User: The target is bacterial large ribosomal subunit protein bL21. At the site in question, greasy side chains on strands lie beside polar groups and loop backbone, so a nanobody has to cover the former without leaving the latter short of hydrogen-bond partners.

Target: MTDKEKVKDAYAVVLTGGKQYMVKENDTVEVELLGAEAGEKIELDSVLALSDGKNLQVGNPVIKDAKVSCTVVDNIKGKKVINFKKKRRKGYKRKMGHRQNLTVLQVNSIK

Starting nanobody: EVQLVESGGRLVRTGGSLRLSCAASGFIDSILLMGWFRQAPGKEREVVAAIFWNFDKTWHADSVKGRFTISRDNAKNTVYLQMNSLKPEDTAVYYCAANTYDPSSGKVYVYWGQGTQVTVSS

Folding the sequences together gives this model.
Amino acid sequence: MTDKEKVKDAYAVVLTGGKQYMVKENDTVEVELLGAEAGEKIELDSVLALSDGKNLQVGNPVIKDAKVSCTVVDNIKGKKVINFKKKRRKGYKRKMGHRQNLTVLQVNSIK
Amino acid sequence: EVQLVESGGRLVRTGGSLRLSCAASGFIDSILLMGWFRQAPGKEREVVAAIFWNFDKTWHADSVKGRFTISRDNAKNTVYLQMNSLKPEDTAVYYCAANTYDPSSGKVYVYWGQGTQVTVSS
């Protein structure tokens, strides 16, 4: 096993926006909207578990001082959810607000 | 809140097998991950195996790989630790734990079982 493969086995489990994500360095992940602009650097600090590829730390309830550094790639609209068989065009709420708002993050590092 | 009830710890001989059970009850939809931990006398508690509820992924410590297997039975809301080829160094109190998320408070909580003693004799 090479050093690159050991780094690829490293991961973190983070909680953000009430949802849990398993991430690795260099992943792109879509999370609940964070209110950050594209290009902004952020840190996710609710780390529930942290692995270096060999050992696992498990939070009690979170791992203090663990952080996942990310860059915001984009804020996007998720999948459209339609409750009725026939779609109606209203020109205001359905066009503007029926999107699930997500933030796309590039995972830079896991410390 | 989540309640955890452990069972299965006992005295076994070196080379023997044992299965620990941890039944979860209460607000089980809140569980994010569960793990088995152990604490030998005079040592710090260490994680032995973990199961990530929403990713269908498990982890085992190197000291137990190939011998211990964590698994779950969703119908019974129970997590198991199958322990094979037991060694005297596996002697410890084994604890089940669950990390949970409460959407109403926005907080993560950890719940622990009472612990079950496993003793492996020569």
């Amino acid at each position: 096993m090479t050093d690159k493969e050991k780094v690829k086995d490293a991961y973190a489990v983070v909680l953000t926006g009430g949802k849990q994500y398993m991430v690795k360095e260099n992943d792109t992940v879509e999370v609940e909207l964070l209110g950050a602009e594209a290009g902004e650097k952020i840190e996710l600090d609710s780390v529930l578990a942290l692995s270096d590829g060999k050992n696992l730390q498990v939070g009690n309830p979170v791992i203090k001082d663990a952080k996942v550094s990310c860059t915001v790639v984009d804020n996007i609209k998720g999948k459209k959810v339609i409750n009725f068989k026939k779609k109606r065009r209203k020109g205001y709420k359905r066009k503007m607000g029926h999107r699930q708002n997500l933030t796309v993050l590039q995972v830079n590092s896991i410390k | 809140e989540v309640q955890l009830v452990e069972s299965g710890g006992r005295l076994v001989r070196t080379g023997g097998s044992l299965r620990l059970s941890c039944a979860a009850s209460g607000f089980i939809d809140s569980i994010l991950l569960m793990g088995w931990f152990r604490q030998a006398p005079g040592k710090e508690r260490e994680v032995v195996a973990a199961i990530f509820w929403n990713f269908d992924k498990t982890w085992h410590a190197d000291s137990v790989k190939g011998r211990f297997t964590i698994s779950r039975d969703n119908a019974k809301n129970t997590v198991y630790l199958q322990m094979n080829s037991l060694k005297p160094e596996d002697t410890a109190v084994y604890y089940c734990a669950a990390n949970t998320y409460d959407p109403s408070s926005g907080k993560v909580y950890v719940y622990w079982g009472q612990g079950t003693q496993v003793t492996v004799s020569s």

How do the two meet?

Advisor: Binder F52, F55 and K57 in CDR2 cover the strand surface around target Y11, V13 and M22, while L32 in CDR1 touches target Q20 and L48. In CDR3, N99, V108 and V110 meet the target loop around P61, and Y101 lies against target L15 and G18. Numbering runs sequentially along each chain and follows no antibody scheme. Every effect comes from comparing predicted interfaces, so structures and outcomes alike are computed, not measured.

User: Taking each binder mutant against the running best, what does L32V do?

Advisor: Predicted affinity is about the same, so the starting design stays. Leucine touches target Q20 and L48, whereas the shorter valine reaches only Q20. That contact with L48 appears dispensable here.

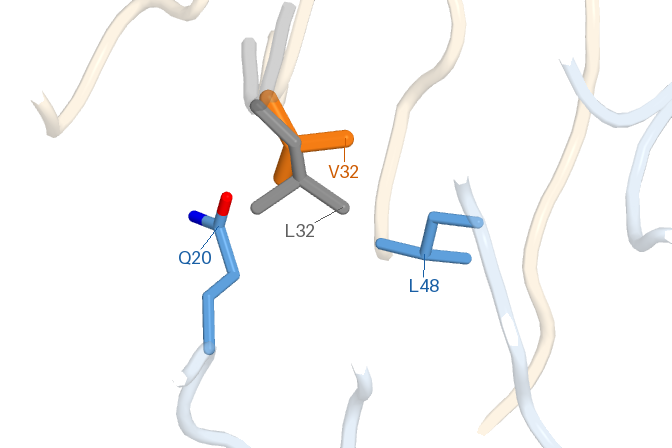
L32V beside target Q20 and L48, with the old side chain in gray, the new one in orange and target residues in blue. Here and below, any dashes link polar atoms that lie close in one sampled model; the text counts only contacts that most of the models share.

User: What about W59L/V110M?

Advisor: The pair is predicted to be tolerated, but is not carried forward. Binder L59 keeps target L56 and trades N55 for Y11, while M110 touches target N60 and P61 as valine does. Binder V47 gains target L56 and V58, but binder F52 loses target M22 and L56, and binder F55 loses target Y21. The gains and losses may cancel.

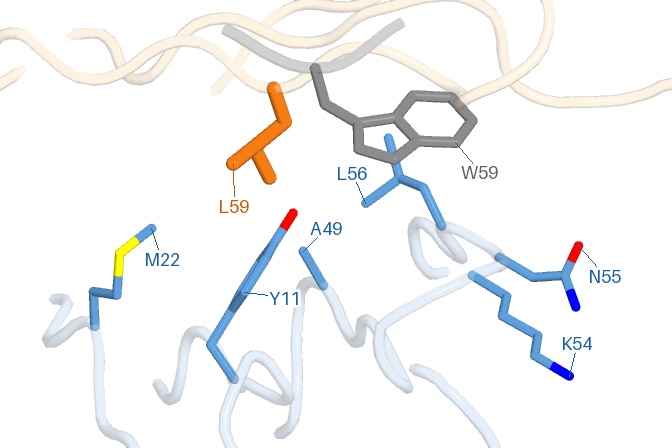
W59L among target Y11, M22, N55 and L56.

User: And V110A?

Advisor: This mutant comes out ahead in the prediction and becomes the running best. Alanine still rests on target N60 and P61. Binder N99 now presses against P61, and framework W112 both touches N60 and hydrogen-bonds to it. Trimming the branched side chain plausibly lets these neighbours settle closer to the target loop.

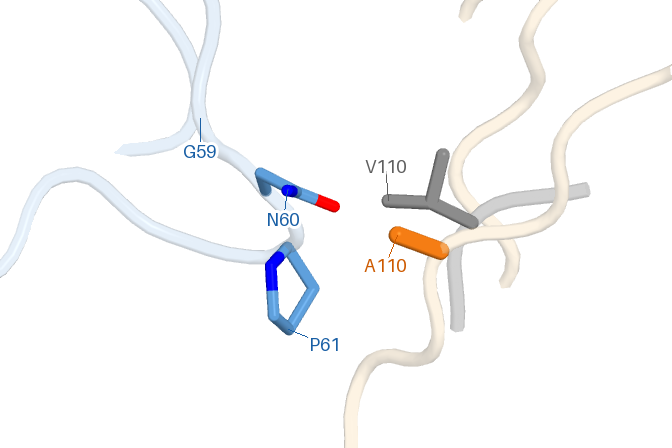
V110A next to target G59, N60 and P61.

User: How does Y101D fare?

Advisor: It is far less likely to bind, by the model, and is dropped. The tyrosine covers target L15 and G18, but the mutant has no reliable placement from which to read contacts. A likely cause is the cost of stripping water from a short, charged side chain beside a leucine.

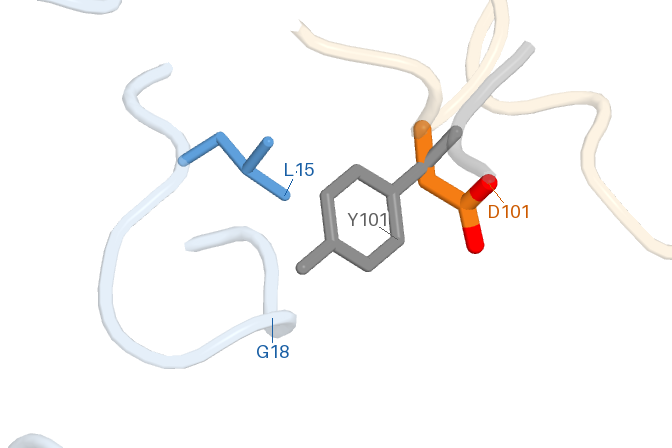
Y101D laid onto the earlier design's pose, with target L15 and G18.

User: What happens with L32H/F52N?

Advisor: Predicted affinity is much lower. In the running best, binder L32 touches target Q20 and L48 and makes a backbone hydrogen bond to Q20, while F52 sits against target V13, A49 and L56. The mutant cannot be positioned with any certainty. Both changes bring polar groups to largely hydrophobic surface, and either could be responsible.

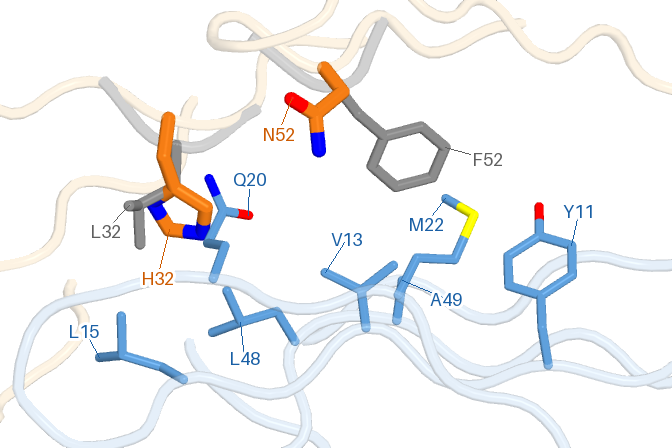
L32H/F52N overlaid on the earlier design's pose, near target V13, Q20, L48 and A49.

User: What does L33I/A110P give?

Advisor: It comes out level in the prediction, so L33 and A110 stay. Binder L33 only grazes target L48 and V58, and isoleucine makes firmer contact with L48. Proline keeps alanine's contacts with target N60 and P61, suggesting that its compact ring also fits, though binder V108 loses target V62.

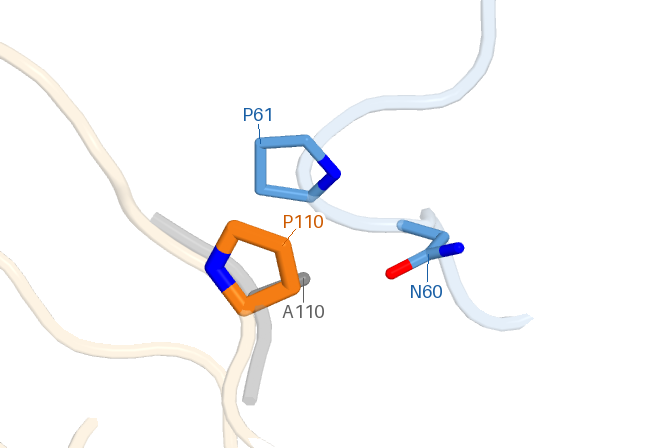
A110P beside target N60 and P61.

User: And L33Y/V108I?

Advisor: This pair is predicted to be very damaging. Binder Y33 turns a glancing contact into packing against target V58 and hydrogen-bonds to the backbone of target G59. Binder I108 keeps target P61 but exchanges L48 and V62 for L15. The added bulk may disturb the fit at either position, and a new hydrogen bond evidently guarantees nothing.

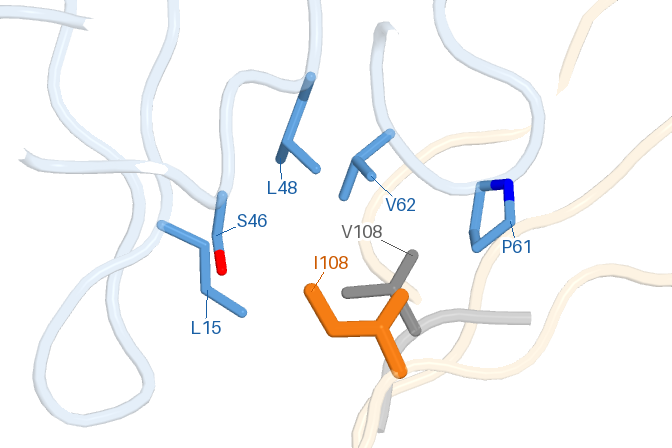
V108I among target L15, L48, P61 and V62.

User: How about N99Y/V108Q?

Advisor: The mutant falls far behind in the prediction. Binder N99 hydrogen-bonds to the backbone of target G59 and P61; tyrosine keeps only the G59 bond while lying across V58, G59 and P61. Binder Q108 retains target P61 but loses L48 and V62. Binder F37 also leaves target V58, and target N60 loses its contact with A110 and its bond to W112. Together the changes seem to unseat the loop.

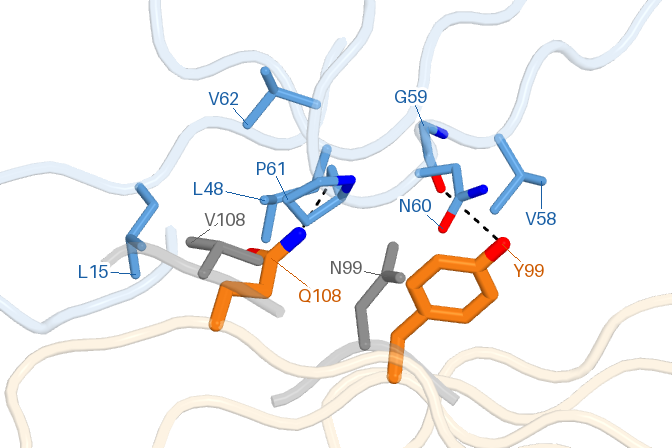
N99Y/V108Q with target L48, V58, G59, N60, P61 and V62.

User: What is the effect of F55N/A110V?

Advisor: By the model, binding is much less likely. Binder F55 spans target V13, Q20, Y21 and M22, and A110 meets target N60 and P61, but the mutant finds no dependable pose. Valine merely restores the starting residue, which allows a defined interface, so suspicion falls mainly on the loss of hydrophobic cover at position 55.

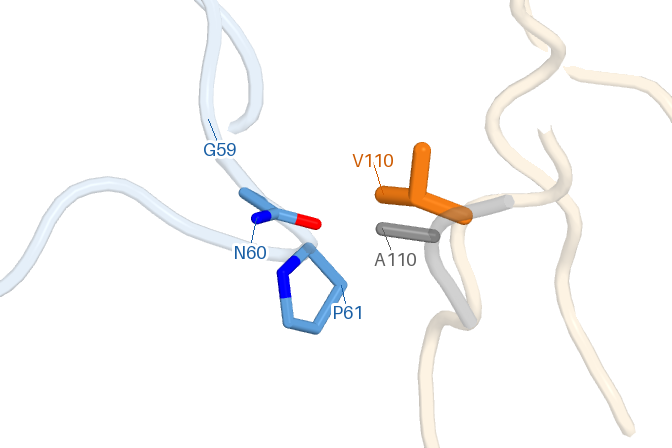
A110V near target G59, N60 and P61.

User: What about Y101I?

Advisor: The change is predicted to be tolerated, with no gain, so tyrosine stays. Isoleucine keeps target L15 and gives up G18, and binder V108 loses target V62. Set beside Y101D, this suggests that nonpolar contact with L15 matters more than the aromatic ring itself.

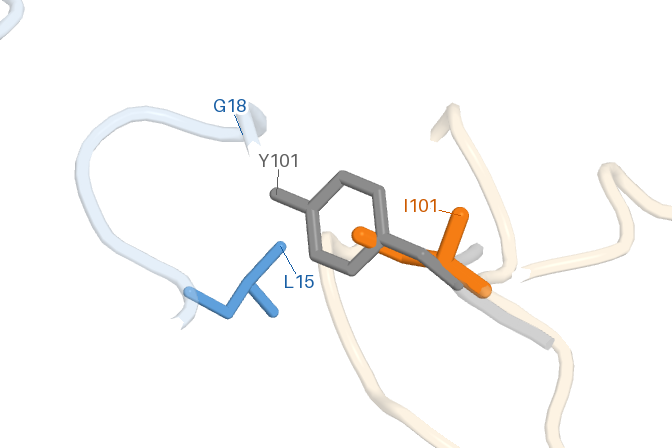
Y101I beside target L15 and G18.

User: How does N54G/K57F fare?

Advisor: Predicted affinity is higher, and both changes join V110A in the running best. Binder K57 touches only target M22 at this stage, whereas phenylalanine reaches K4, V7, Y11 and M22. Position 54 just brushes target Q20 before and after, and binder F52 loses target L56. A ring against tyrosine and methionine is an appealing explanation, but glycine's backbone freedom could also contribute.

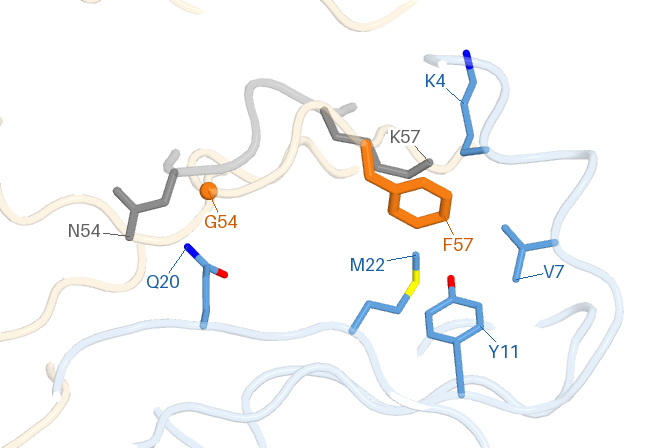
N54G/K57F with target K4, V7, Y11, Q20 and M22.

User: And W53Q/G54H?

Advisor: It comes out behind in the prediction and is set aside. Binder position 53 hardly meets target Q20 as either residue, while H54 makes fuller contact with Q20 than glycine does. The contacts do not explain the loss; a shift in CDR2 shape is one possibility.

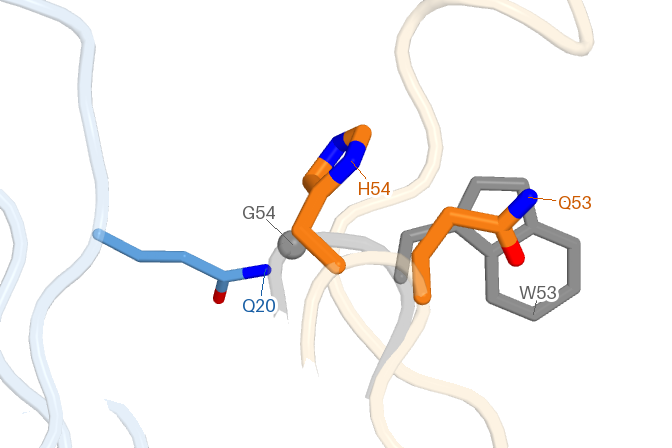
W53Q/G54H beside target Q20.

User: What does F57I/Y101R do?

Advisor: It lowers predicted affinity sharply. Binder I57 retains target M22 but loses K4, V7 and Y11. R101 still touches target L15 and G18, though it brings a charge to nonpolar surface. Elsewhere, binder F52 regains target L56 and binder W112 stops packing against target N60. Both the lost ring at 57 and the new charge may be costly.

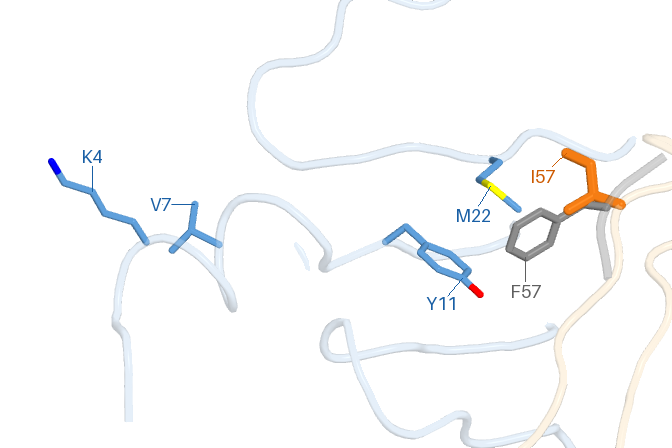
F57I near target K4, V7, Y11 and M22.

User: What happens with W53P/F55I?

Advisor: The pair is predicted to be advantageous and is carried forward. Binder I55 touches target V13, Q20 and M22, just as phenylalanine does. W53 only skims target Q20, and proline has no lasting contact. Binder L33 gains target V58, while N99 no longer presses against target P61. Proline may stiffen CDR2, or isoleucine may fit more neatly, but the contacts do not settle which.

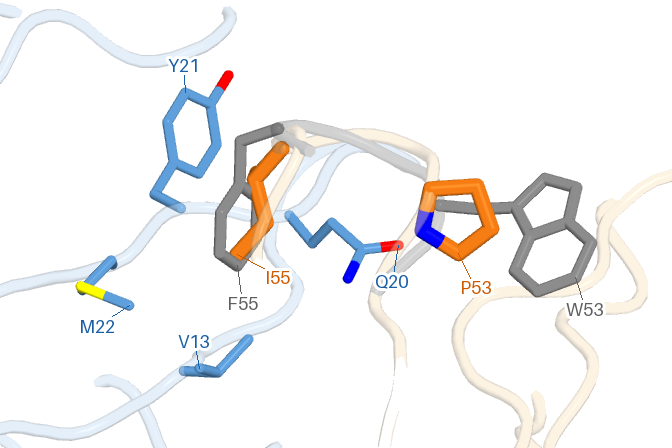
W53P/F55I with target V13, Q20, Y21 and M22.

User: How about L32F/L33W?

Advisor: This mutant is less likely to bind, by the model. Binder F32 keeps leucine's contacts with target L15, Q20 and L48, including the backbone hydrogen bond, and W33 stays on target V58. Binder N99 regains its packing with target P61, while V108 loses target V62. The larger rings reach no new partners and may crowd the site, although the contacts show no clear cause.

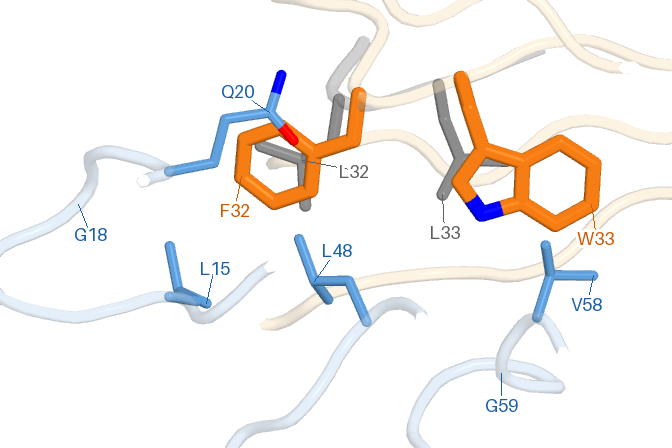
L32F/L33W among target L15, Q20, L48 and V58.

User: And F57R/Y101V?

Advisor: Predicted affinity is lower. Binder F57 now lies against target Y11 and M22, and arginine keeps only M22. V101 holds target L15 without G18, and binder N99 regains packing with target P61. Isoleucine at 101 is tolerated with the same loss of G18, which hints at position 57, but the two changes are not separated here.

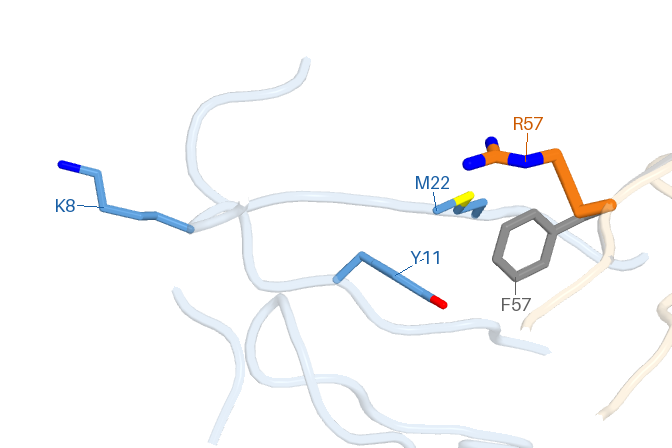
F57R beside target K8, Y11 and M22.

User: What is the effect of I55E?

Advisor: It is predicted to be severely damaging. Isoleucine covers target V13, Q20 and M22, whereas glutamate keeps no stable contact. Binder D62 also loses its packing and salt bridge with target K54, and binder L33 moves from target V58 to L48. A carboxylate probably prefers water to this greasy patch, unsettling the wider interface.

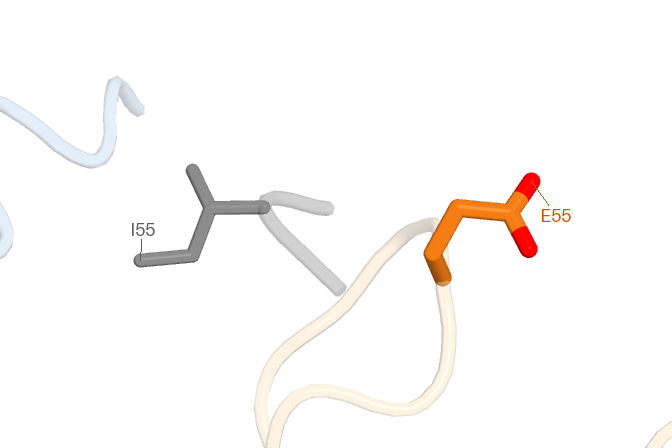
I55E, with the old binder laid onto the new pose and no target residue close enough to draw.

User: What does L33G/F52R give?

Advisor: It comes out far behind in the prediction. Binder L33 rests on target V58 and F52 on target V13 and A49, but the mutant's placement is too uncertain to interpret. Glycine removes one hydrophobic side chain and arginine replaces another with a charge, so either could contribute.

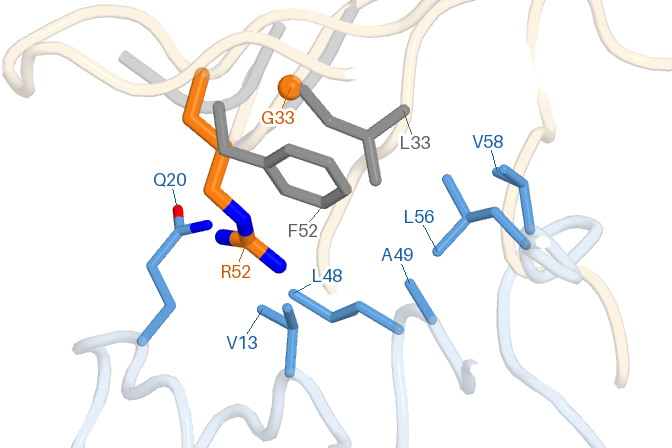
L33G/F52R superimposed on the earlier design's pose, near target V13, A49, L56 and V58.

User: Which design is best overall?

Advisor: The one carrying W53P/N54G/F55I/K57F/V110A. It comes out far ahead of the start in the prediction, and its interface is modelled with confidence.

Final nanobody: EVQLVESGGRLVRTGGSLRLSCAASGFIDSILLMGWFRQAPGKEREVVAAIFPGIDFTWHADSVKGRFTISRDNAKNTVYLQMNSLKPEDTAVYYCAANTYDPSSGKVYAYWGQGTQVTVSS

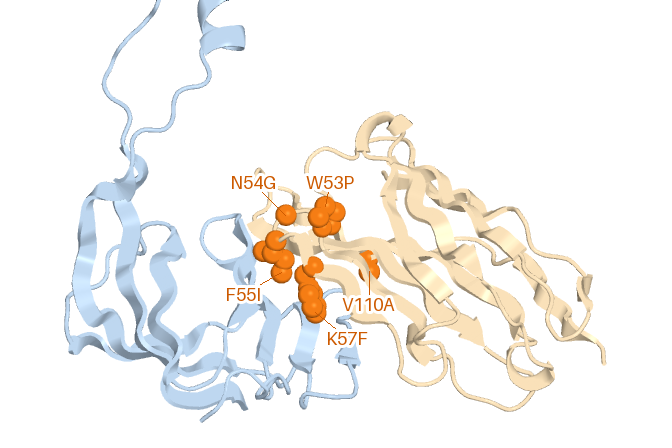
The final complex, with the target in pale blue, the binder in pale orange and side chains that differ from the start as orange spheres.

User: What does this target want from a binder?

Advisor: The predictions favor hydrophobic cover over the strands: binder F52 on target V13 and A49, a nonpolar residue such as I55 on target V13, Q20 and M22, and an aromatic F57 on target Y11 and M22. Binder P53 and G54 accompany these and may shape CDR2. Medium-sized aliphatic residues suit binder positions 32 and 33, and either tyrosine or isoleucine at 101 serves to cover target L15.

At the target loop, they favor a close fit. Binder N99 hydrogen-bonds to the backbone of target G59 and P61, V108 meets target L48, P61 and V62, and a compact residue at 110 seems to leave room for W112 to reach target N60. Binder F37 on target V58, W59 on target N55 and L56, and the salt bridge from D62 to target K54 complete the interface.

The predictions most clearly disfavor acidic residues at binder positions 55 and 101. Paired changes also argue against polar replacements at 52 and 55, giving up the ring at 57, and extra bulk at 32, 33, 99 or 108.